User: What is the target, and where does this nanobody sit on it?

Target sequence: MSTSGTELRSGGCLCGKIKFTVVGEPDYPHTCSCPHCQKLSGGPMMSWVSFPLVGLVWTGASGTPSWYYTFEGETKRGFCPSCGSQLCALDDGGDTIAITLSALDEATDLIPVNQSFRGDAVTWLPQVSDTRHSVVG

Starting nanobody: QVQLQESGGGLVQAGGSLRLSCAASGSIRSLYEMTWYRQAPGKQREWVATMSYFPKPEYASSVEGRFTLSRDNAKNTVYLQMNSLKPEDTAVYYCNLDGPLGGYWGQGTQVTVSS

Structure prediction before any mutation:
Amino acid sequence: MSTSGTELRSGGCLCGKIKFTVVGEPDYPHTCSCPHCQKLSGGPMMSWVSFPLVGLVWTGASGTPSWYYTFEGETKRGFCPSCGSQLCALDDGGDTIAITLSALDEATDLIPVNQSFRGDAVTWLPQVSDTRHSVVG
Amino acid sequence: QVQLQESGGGLVQAGGSLRLSCAASGSIRSLYEMTWYRQAPGKQREWVATMSYFPKPEYASSVEGRFTLSRDNAKNTVYLQMNSLKPEDTAVYYCNLDGPLGGYWGQGTQVTVSS
Repeated sequence: MSTSGTELRSGGCLCGKIKFTVVGEPDYPHTCSCPHCQKLSGGPMMSWVSFPLVGLVWTGASGTPSWYYTFEGETKRGFCPSCGSQLCALDDGGDTIAITLSALDEATDLIPVNQSFRGDAVTWLPQVSDTRHSVVG
Repeated sequence: QVQLQESGGGLVQAGGSLRLSCAASGSIRSLYEMTWYRQAPGKQREWVATMSYFPKPEYASSVEGRFTLSRDNAKNTVYLQMNSLKPEDTAVYYCNLDGPLGGYWGQGTQVTVSS
């Protein structure tokens, strides 16, 4: 079941003005229930997967997303200013970019393997299990 | 890229204490959540304790009152103080960093509690 890191995936915002492609191995599909993810999404969580930053290309007519620092000088969230879609997160100086699963055109194979910040999660929604270590050598 | 290095494991008699350390490198200001897990041979990995930037430290019921998390931000290090150790605490202890930019794991440190 090995997929090479040369696979291209595409995605974008709801209105189509921000679009992208990524090339590289997807890493760590997961959900996050932290207060920032709840406030920014308006929901109980966001979902994420990371790719090598070097393989990212912004392809839409409006170019790159707008950015908001949730941790000033450290971590910023990329969104479409026209439709509000939350697309990605990026650390300053980092070499990976986290993409929201919902921003990808095809992500059914990217099953979350953990939920971060479970202690902040709402009580009315089942938690996502940590499955990263279910296979012991 | 963040690298995690656990240390402080070893052999200790029941009733004793150990202090585990998990030192993070790279982008230290983006640490959202640091979790200790443990895994005994033939068992599933067990959640032990979690500390986050949103300071809500939590502990598994099996360790509450005996284990204490603390954090030294200047050293980018989280500590697990383990007191009143029992043979049931014998395991490989793993440090994990979870956040929106990815999940990272250390290689683990062995804790062995003899009776």

Model: The target is a CENP-V/GFA domain-containing protein from Actinomycetes. Its site includes a patch formed by C34, P35, H36 and F117, a loop carrying F71 and E74, the strand residue D91, and R132 and H133 near the C-terminus. The binder's CDR1 meets target E74 and F117, CDR2 covers the patch and F71, and CDR3 reaches D91 and R132.

Nothing here comes from an assay: all structures and effects on binding are model predictions. Numbering runs sequentially along each chain, without an antibody scheme. Each step mutates the template, meaning the best binder so far.

User: Does Y53->I raise, lower or preserve binding?

Model: It is predicted to preserve it. In CDR2, tyrosine rests against target F71, while isoleucine also reaches P35 and F117. Elsewhere, binder R45 gains a salt bridge to target D130, and binder D98 loses its own to R132. These changes may cancel out, and the template keeps Y53.

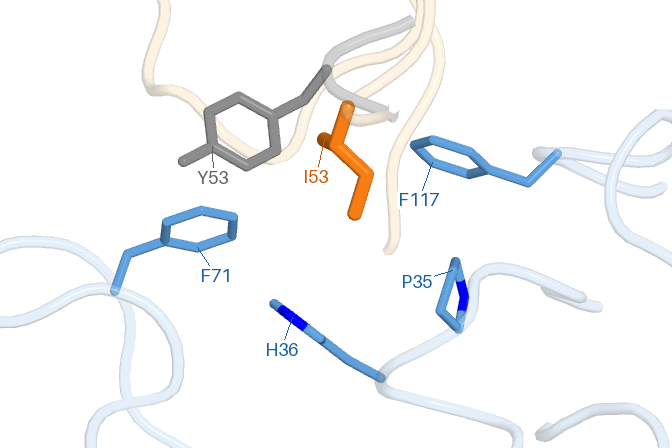
Y53->I near target P35, H36, F71 and F117, with the old side chain gray, the new one orange and target residues blue. Only one of the repeated predictions is pictured each time, with dashes for its possible hydrogen bonds; the description keeps to bonds found in a majority of the models.

User: Evaluate S30->P/L101->F/G102->P against the template.

Model: It probably underperforms the template. Binder S30 has a backbone hydrogen bond to target E74, L101 lies against target D91, and G102 grazes target Y28. The variant cannot be placed reliably, so its contacts are unknown. The prolines may restrict CDR1 and CDR3, but no mutation can be blamed individually, and none is kept.

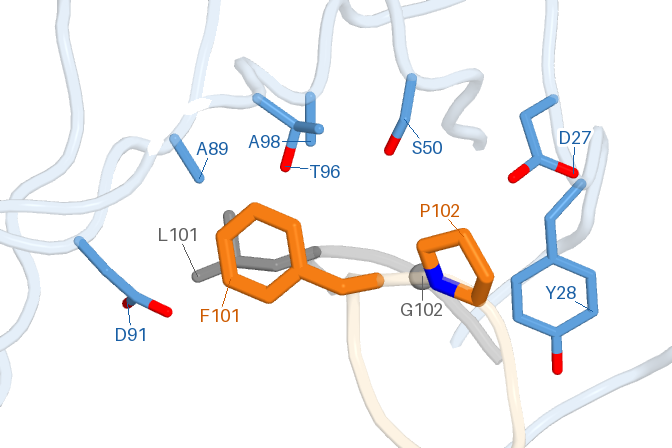
L101->F and G102->P near target Y28, A89, D91 and T96.

User: Following G102->S alone, how does the binder compare?

Model: It is predicted to bind better than the template. Where glycine only brushes target Y28, serine packs against it, and binder F54 also picks up target F71. A small side chain plausibly fills space beside the Y28 ring and steadies CDR3. This becomes the template.

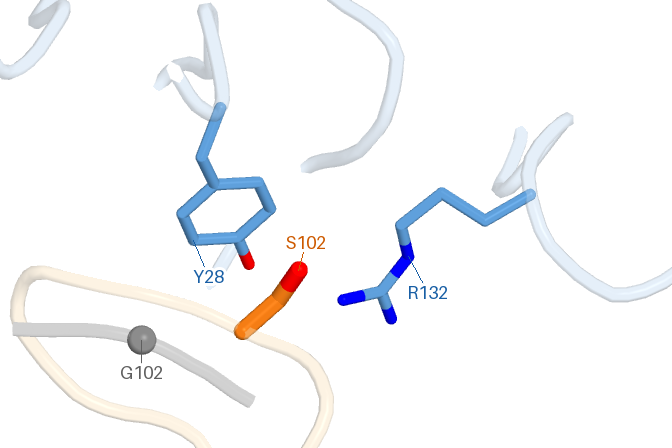
G102->S near target Y28 and R132, with the old binder laid onto the new pose.

User: What does L101->F do to the strength of the complex?

Model: Nothing notable, in the prediction. Leucine in this template touches target D27 and T96. Phenylalanine spreads over target A89 to D91 and T96 to A98, and makes a backbone hydrogen bond to S50. However, binder P100 loses its bond to S50, and binder F54 leaves F71, which may offset the broader packing. L101 stays.

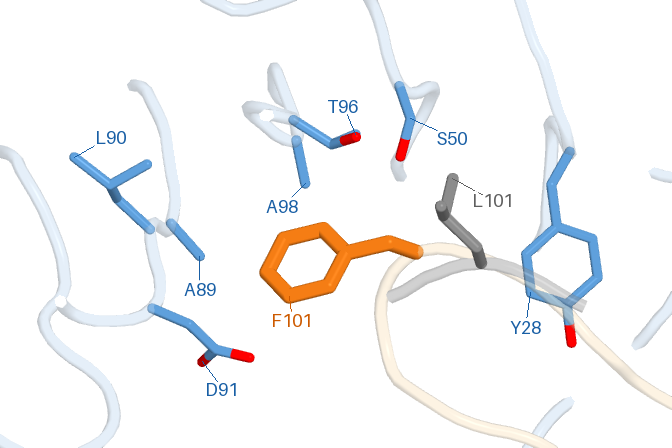
L101->F among target S50, A89, L90, D91, T96 and A98.

User: Label R29->L/S52->G/D98->Y as gain, loss or neutral for binding.

Model: A large predicted loss. In the template, binder R29 hydrogen-bonds to the backbone of target E74 and D92, S52 rests on target F117, and D98 forms a salt bridge with target R132. Removing those polar side chains could be costly, but the variant has no trustworthy pose to show why it suffers. The template stands.

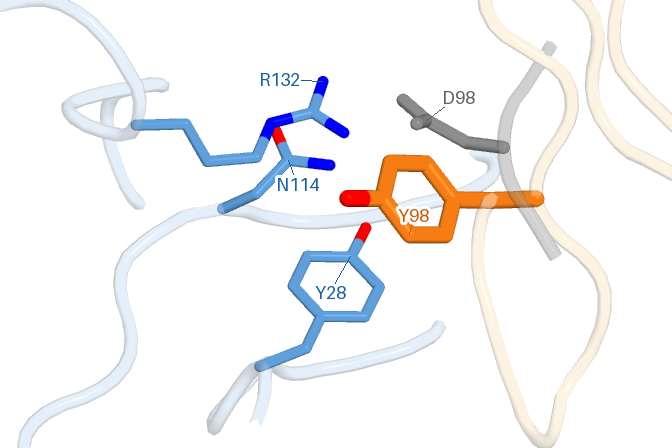
D98->Y near target Y28, N114 and R132.

User: Does S52->Y/P100->L raise, lower or preserve binding?

Model: It lowers predicted binding sharply. Binder S52 sits against target F117, and P100 makes a backbone hydrogen bond to target S50. Both replacements are bulkier and might crowd the interface, though this is conjecture because the model finds no dependable arrangement. Neither is kept.

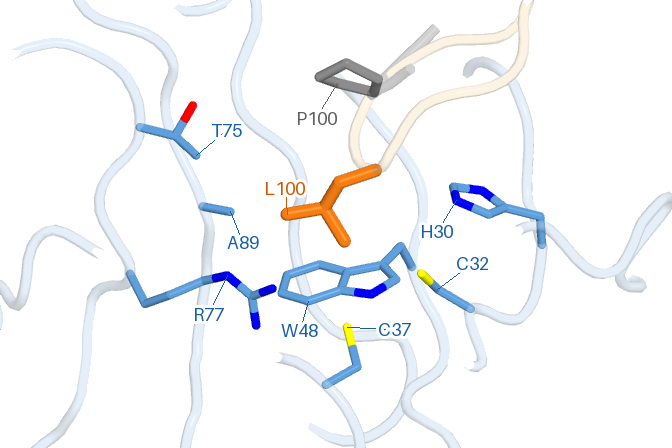
P100->L near target H30, C32, W48 and T75.

User: Evaluate how S30->R/S52->N/G103->S affects the binder.

Model: It probably outperforms the template by a wide margin. In CDR1, R30 retains serine's contact with target F71 and backbone bond to E74, and now packs along E74 and forms a salt bridge with it. In CDR2, N52 stays on target F117 and adds a hydrogen bond to D120. In CDR3, where glycine has no lasting contact, S103 lies against target Y28 and hydrogen-bonds to R132.

Framework contacts with target V135 and V136 disappear. Each new side chain finds a charged partner, so any could contribute, and all three enter the template.

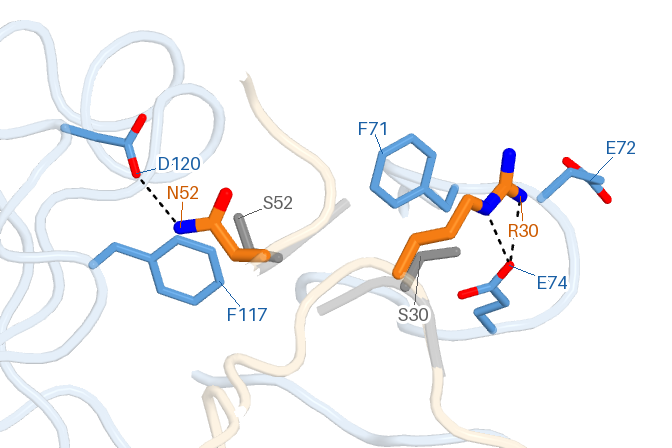
S30->R and S52->N near target F71, E74, F117 and D120.

User: Following F54->W, how does binding compare?

Model: It is expected to be comparable. Phenylalanine in CDR2 already covers target P35, H36, F71 and F117. Tryptophan adds C34, while binder R29 stops packing against target D91. The larger ring seems to offer no net benefit, so the template is unchanged.

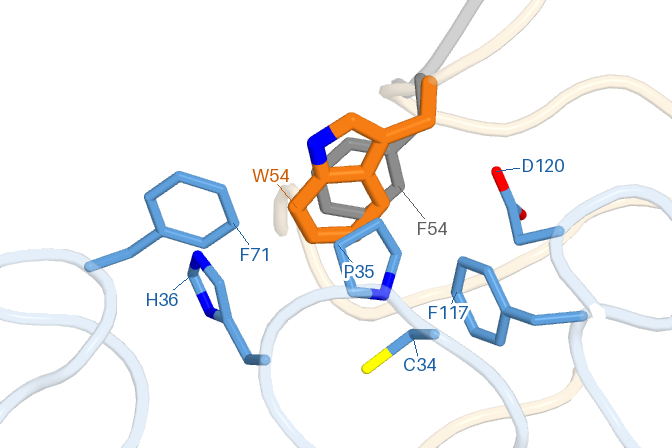
F54->W beside target C34, P35, H36, F71 and F117.

User: What does F54->L/L101->I do to the complex?

Model: It is predicted to strengthen it. Of phenylalanine's target partners, L54 keeps only P35. I101 retains target T96 and the backbone bond to S50, and trades L90, D91, I97 and A98 for A89.

Meanwhile, binder Y53 gains target P35 and F117, and binder G99 makes a backbone hydrogen bond to target H30, although the bond from binder N52 to D120 is lost. The mutated residues touch less, so the benefit may come from neighbors settling in. Both join the template.

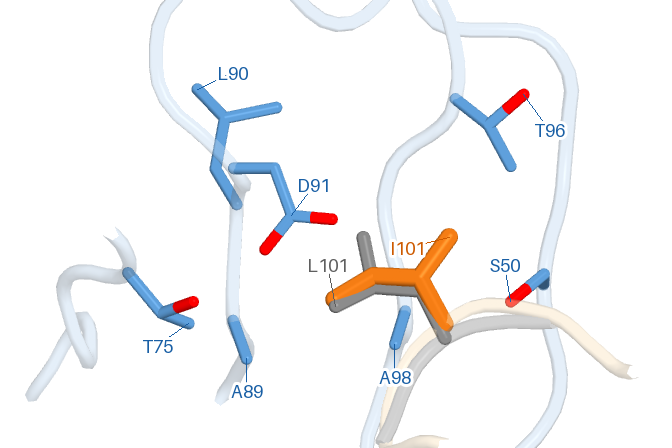
L101->I near target S50, A89, D91 and T96.

User: Is D98->E a gain, a loss or neutral?

Model: A large loss in computed binding. Aspartate in CDR3 hydrogen-bonds to target Y28 and N114. Glutamate keeps Y28, gives up N114, touches S116 and forms a salt bridge with R132. That looks attractive locally, but binder R29 and Y32 lose their packing against target D91, and R29 its bond to D92. The longer side chain may suit a placement that this CDR1 follows poorly. The template keeps D98.

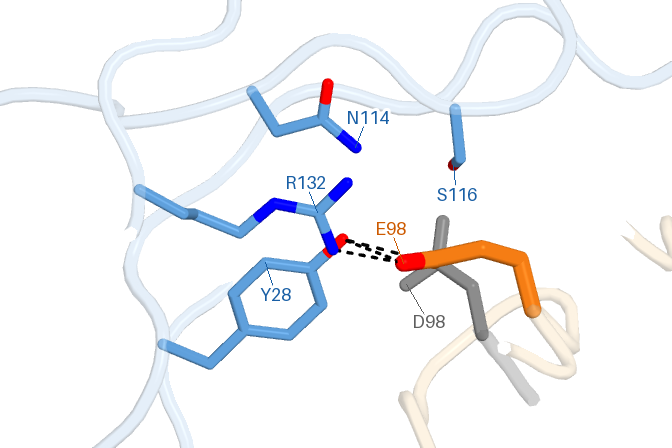
D98->E among target Y28, N114, S116 and R132.

User: Does R29->P/P57->T/D98->E raise, lower or preserve binding?

Model: It raises predicted binding. E98 makes the same contacts as in the previous step. Binder R29 engages target E74, D91 and D92, whereas P29 only skims E74, and position 57 in CDR2 has no stable target contact either way. The pose shifts, moving binder L31 from target F71 and T75 onto C34, P35 and F117.

Since E98 alone is harmful, its effect apparently depends on one or both companions. Perhaps releasing R29's salt bridge to target D91 lets CDR1 resettle. All three are carried forward.

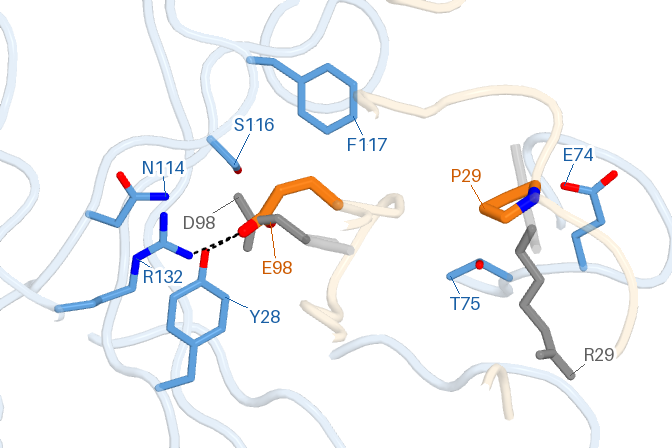
D98->E and R29->P near target Y28, E74, S116 and R132.

User: Evaluate R30->G against this template.

Model: It probably underperforms it badly. Arginine lies against target F71 and E74, holding the latter by a salt bridge and a backbone hydrogen bond. Glycine keeps only a faint touch on F71 and may also loosen CDR1. This single mutation shows that the model values R30 itself, and it stays.

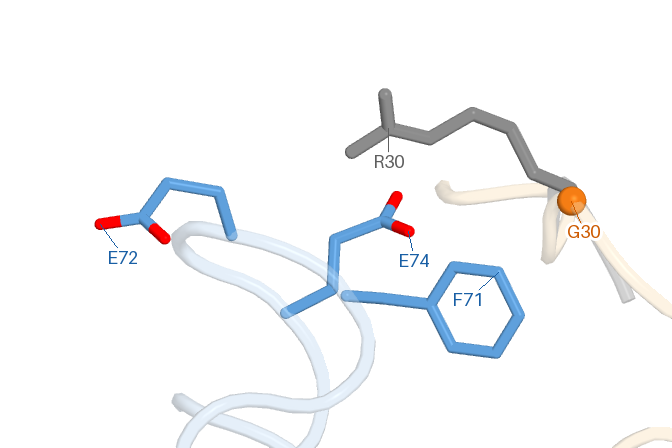
R30->G beside target F71, E72 and E74.

User: Following R30->S/L31->I/E58->D, how does the binder compare?

Model: It is predicted to bind much worse. S30 still touches target F71 and hydrogen-bonds to E74, but cannot pair with its charge. I31 keeps target F117 and exchanges C34, P35 and H36 for F71, while binder Y53 loses target P35 and D120. Position 58 in CDR2 has no steady contact before or after, so the CDR1 mutations are the likelier causes. None is kept.

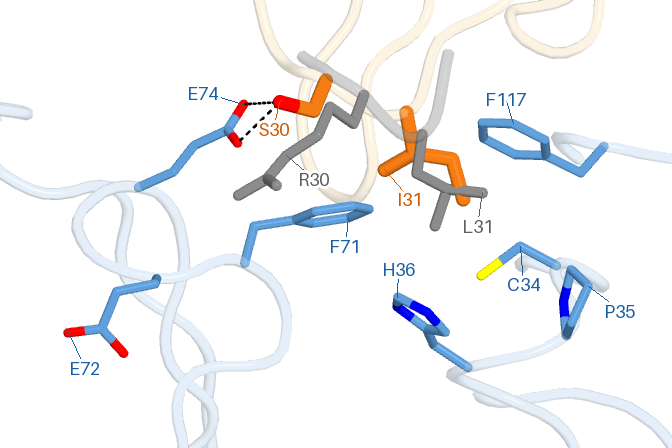
L31->I and R30->S near target P35, F71, E74 and F117.

User: What does R30->Y/P100->I/I101->L do to the strength of the complex?

Model: It greatly weakens the modelled complex. Y30 keeps target F71 but loses E74. In CDR3, I100 swaps proline's contact with target T75 for C32, C34, W48 and a backbone bond to target H30. L101 holds target W48, A89 and A98 but lets go of T75, L90 and D91. The new packing apparently cannot repay the losses, and the template stands.

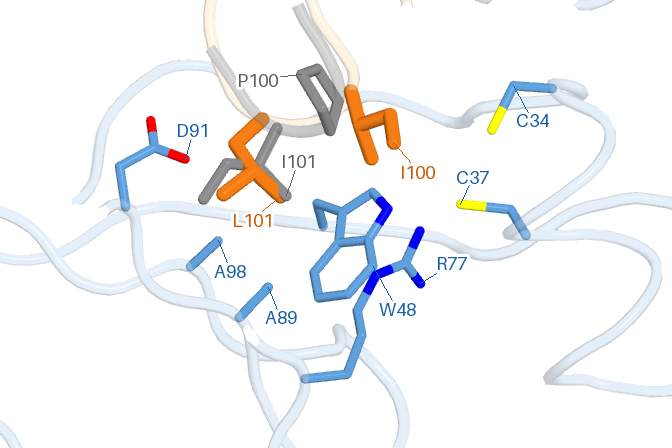
I101->L and P100->I near target C34, W48, A89, D91 and A98.

User: Label R30->I/L31->F as gain, loss or neutral.

Model: A large predicted loss. F31 keeps all of leucine's target partners and adds F71, while I30 touches F71 but no longer holds E74. A hydrocarbon side chain cannot pair with that carboxylate, which is the simplest explanation, although a cost from the bulkier F31 cannot be excluded. Neither is adopted.

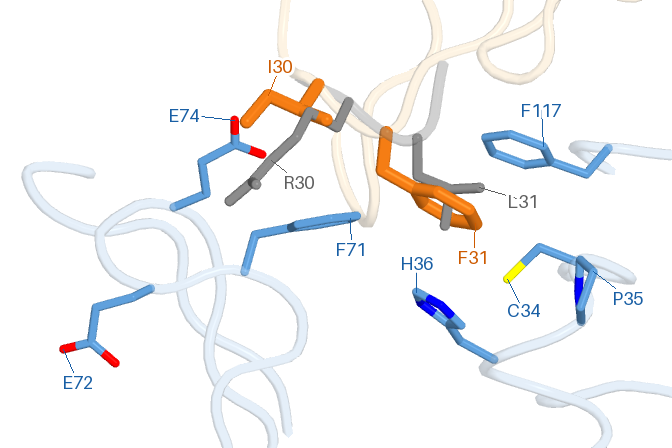
L31->F and R30->I near target C34, P35, H36, F71 and E74.

User: Does P100->L/S102->K raise, lower or preserve binding?

Model: It is expected to lower it substantially. L100 keeps target T75 and adds R77. K102 replaces serine's hydrogen bond to target D91 with a salt bridge to D95 and contact with T96. Elsewhere, binder L31 loses target P35, and Y53 loses target D120. A bulkier, more flexible CDR3 may disturb the other loops. The template is unchanged.

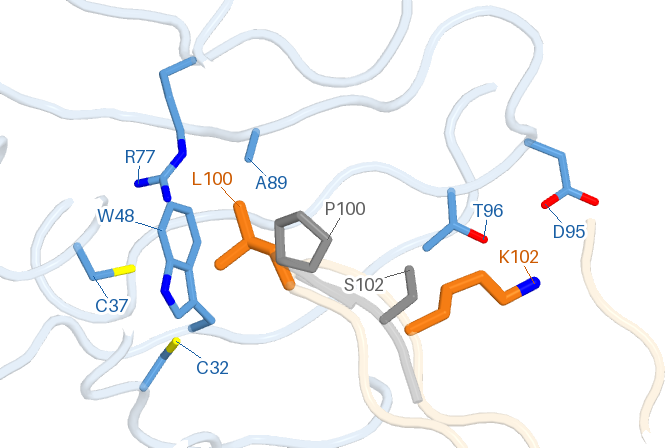
P100->L and S102->K near target W48, R77, D95 and T96.

User: Which design is best overall?

Model: The one carrying R29->P/S30->R/S52->N/F54->L/P57->T/D98->E/L101->I/G102->S/G103->S. It is predicted to bind far better than the start, and its interface is modelled with confidence.

Final nanobody: QVQLQESGGGLVQAGGSLRLSCAASGSIPRLYEMTWYRQAPGKQREWVATMNYLPKTEYASSVEGRFTLSRDNAKNTVYLQMNSLKPEDTAVYYCNLEGPISSYWGQGTQVTVSS

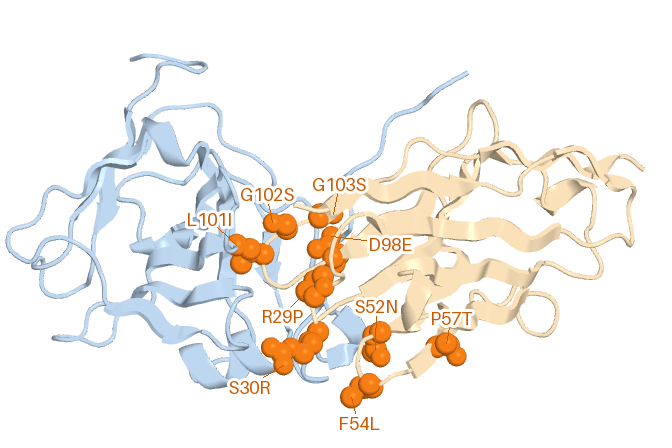
The whole final complex, with the target pale blue, the binder pale orange and side chains that differ from the start as orange spheres.

User: What does this target want from a binder?

Model: The predictions most clearly favor arginine at binder position 30, lying against target F71 and pairing with E74. Beside it, the favored design covers the target's P35 and F117 patch with binder L31 and Y53, while Y53 hydrogen-bonds to target D120 and binder E33 to the F117 backbone. Position 54 does not seem to need an aromatic ring.

In CDR3, the predictions favor compact P100 against target T75, hydrophobic I101 on the strands around target W48 and A89, and small polar side chains next: S102 bonds to target D91, and S103 meets target Y28 and R132. Only S102 has its benefit isolated among these. Binder E98 also engages Y28 and R132, but is favored only alongside P29 and T57. Framework Y37 and R45 add hydrogen bonds to target R132.

The predictions argue against replacing R30 and, less certainly because the mutations come in groups, against leucine or isoleucine at 100, proline or lysine at 102, glycine or tyrosine at 52, and tyrosine at 98. They also suggest that extra contacts in one loop count for little when another loop loses its hold.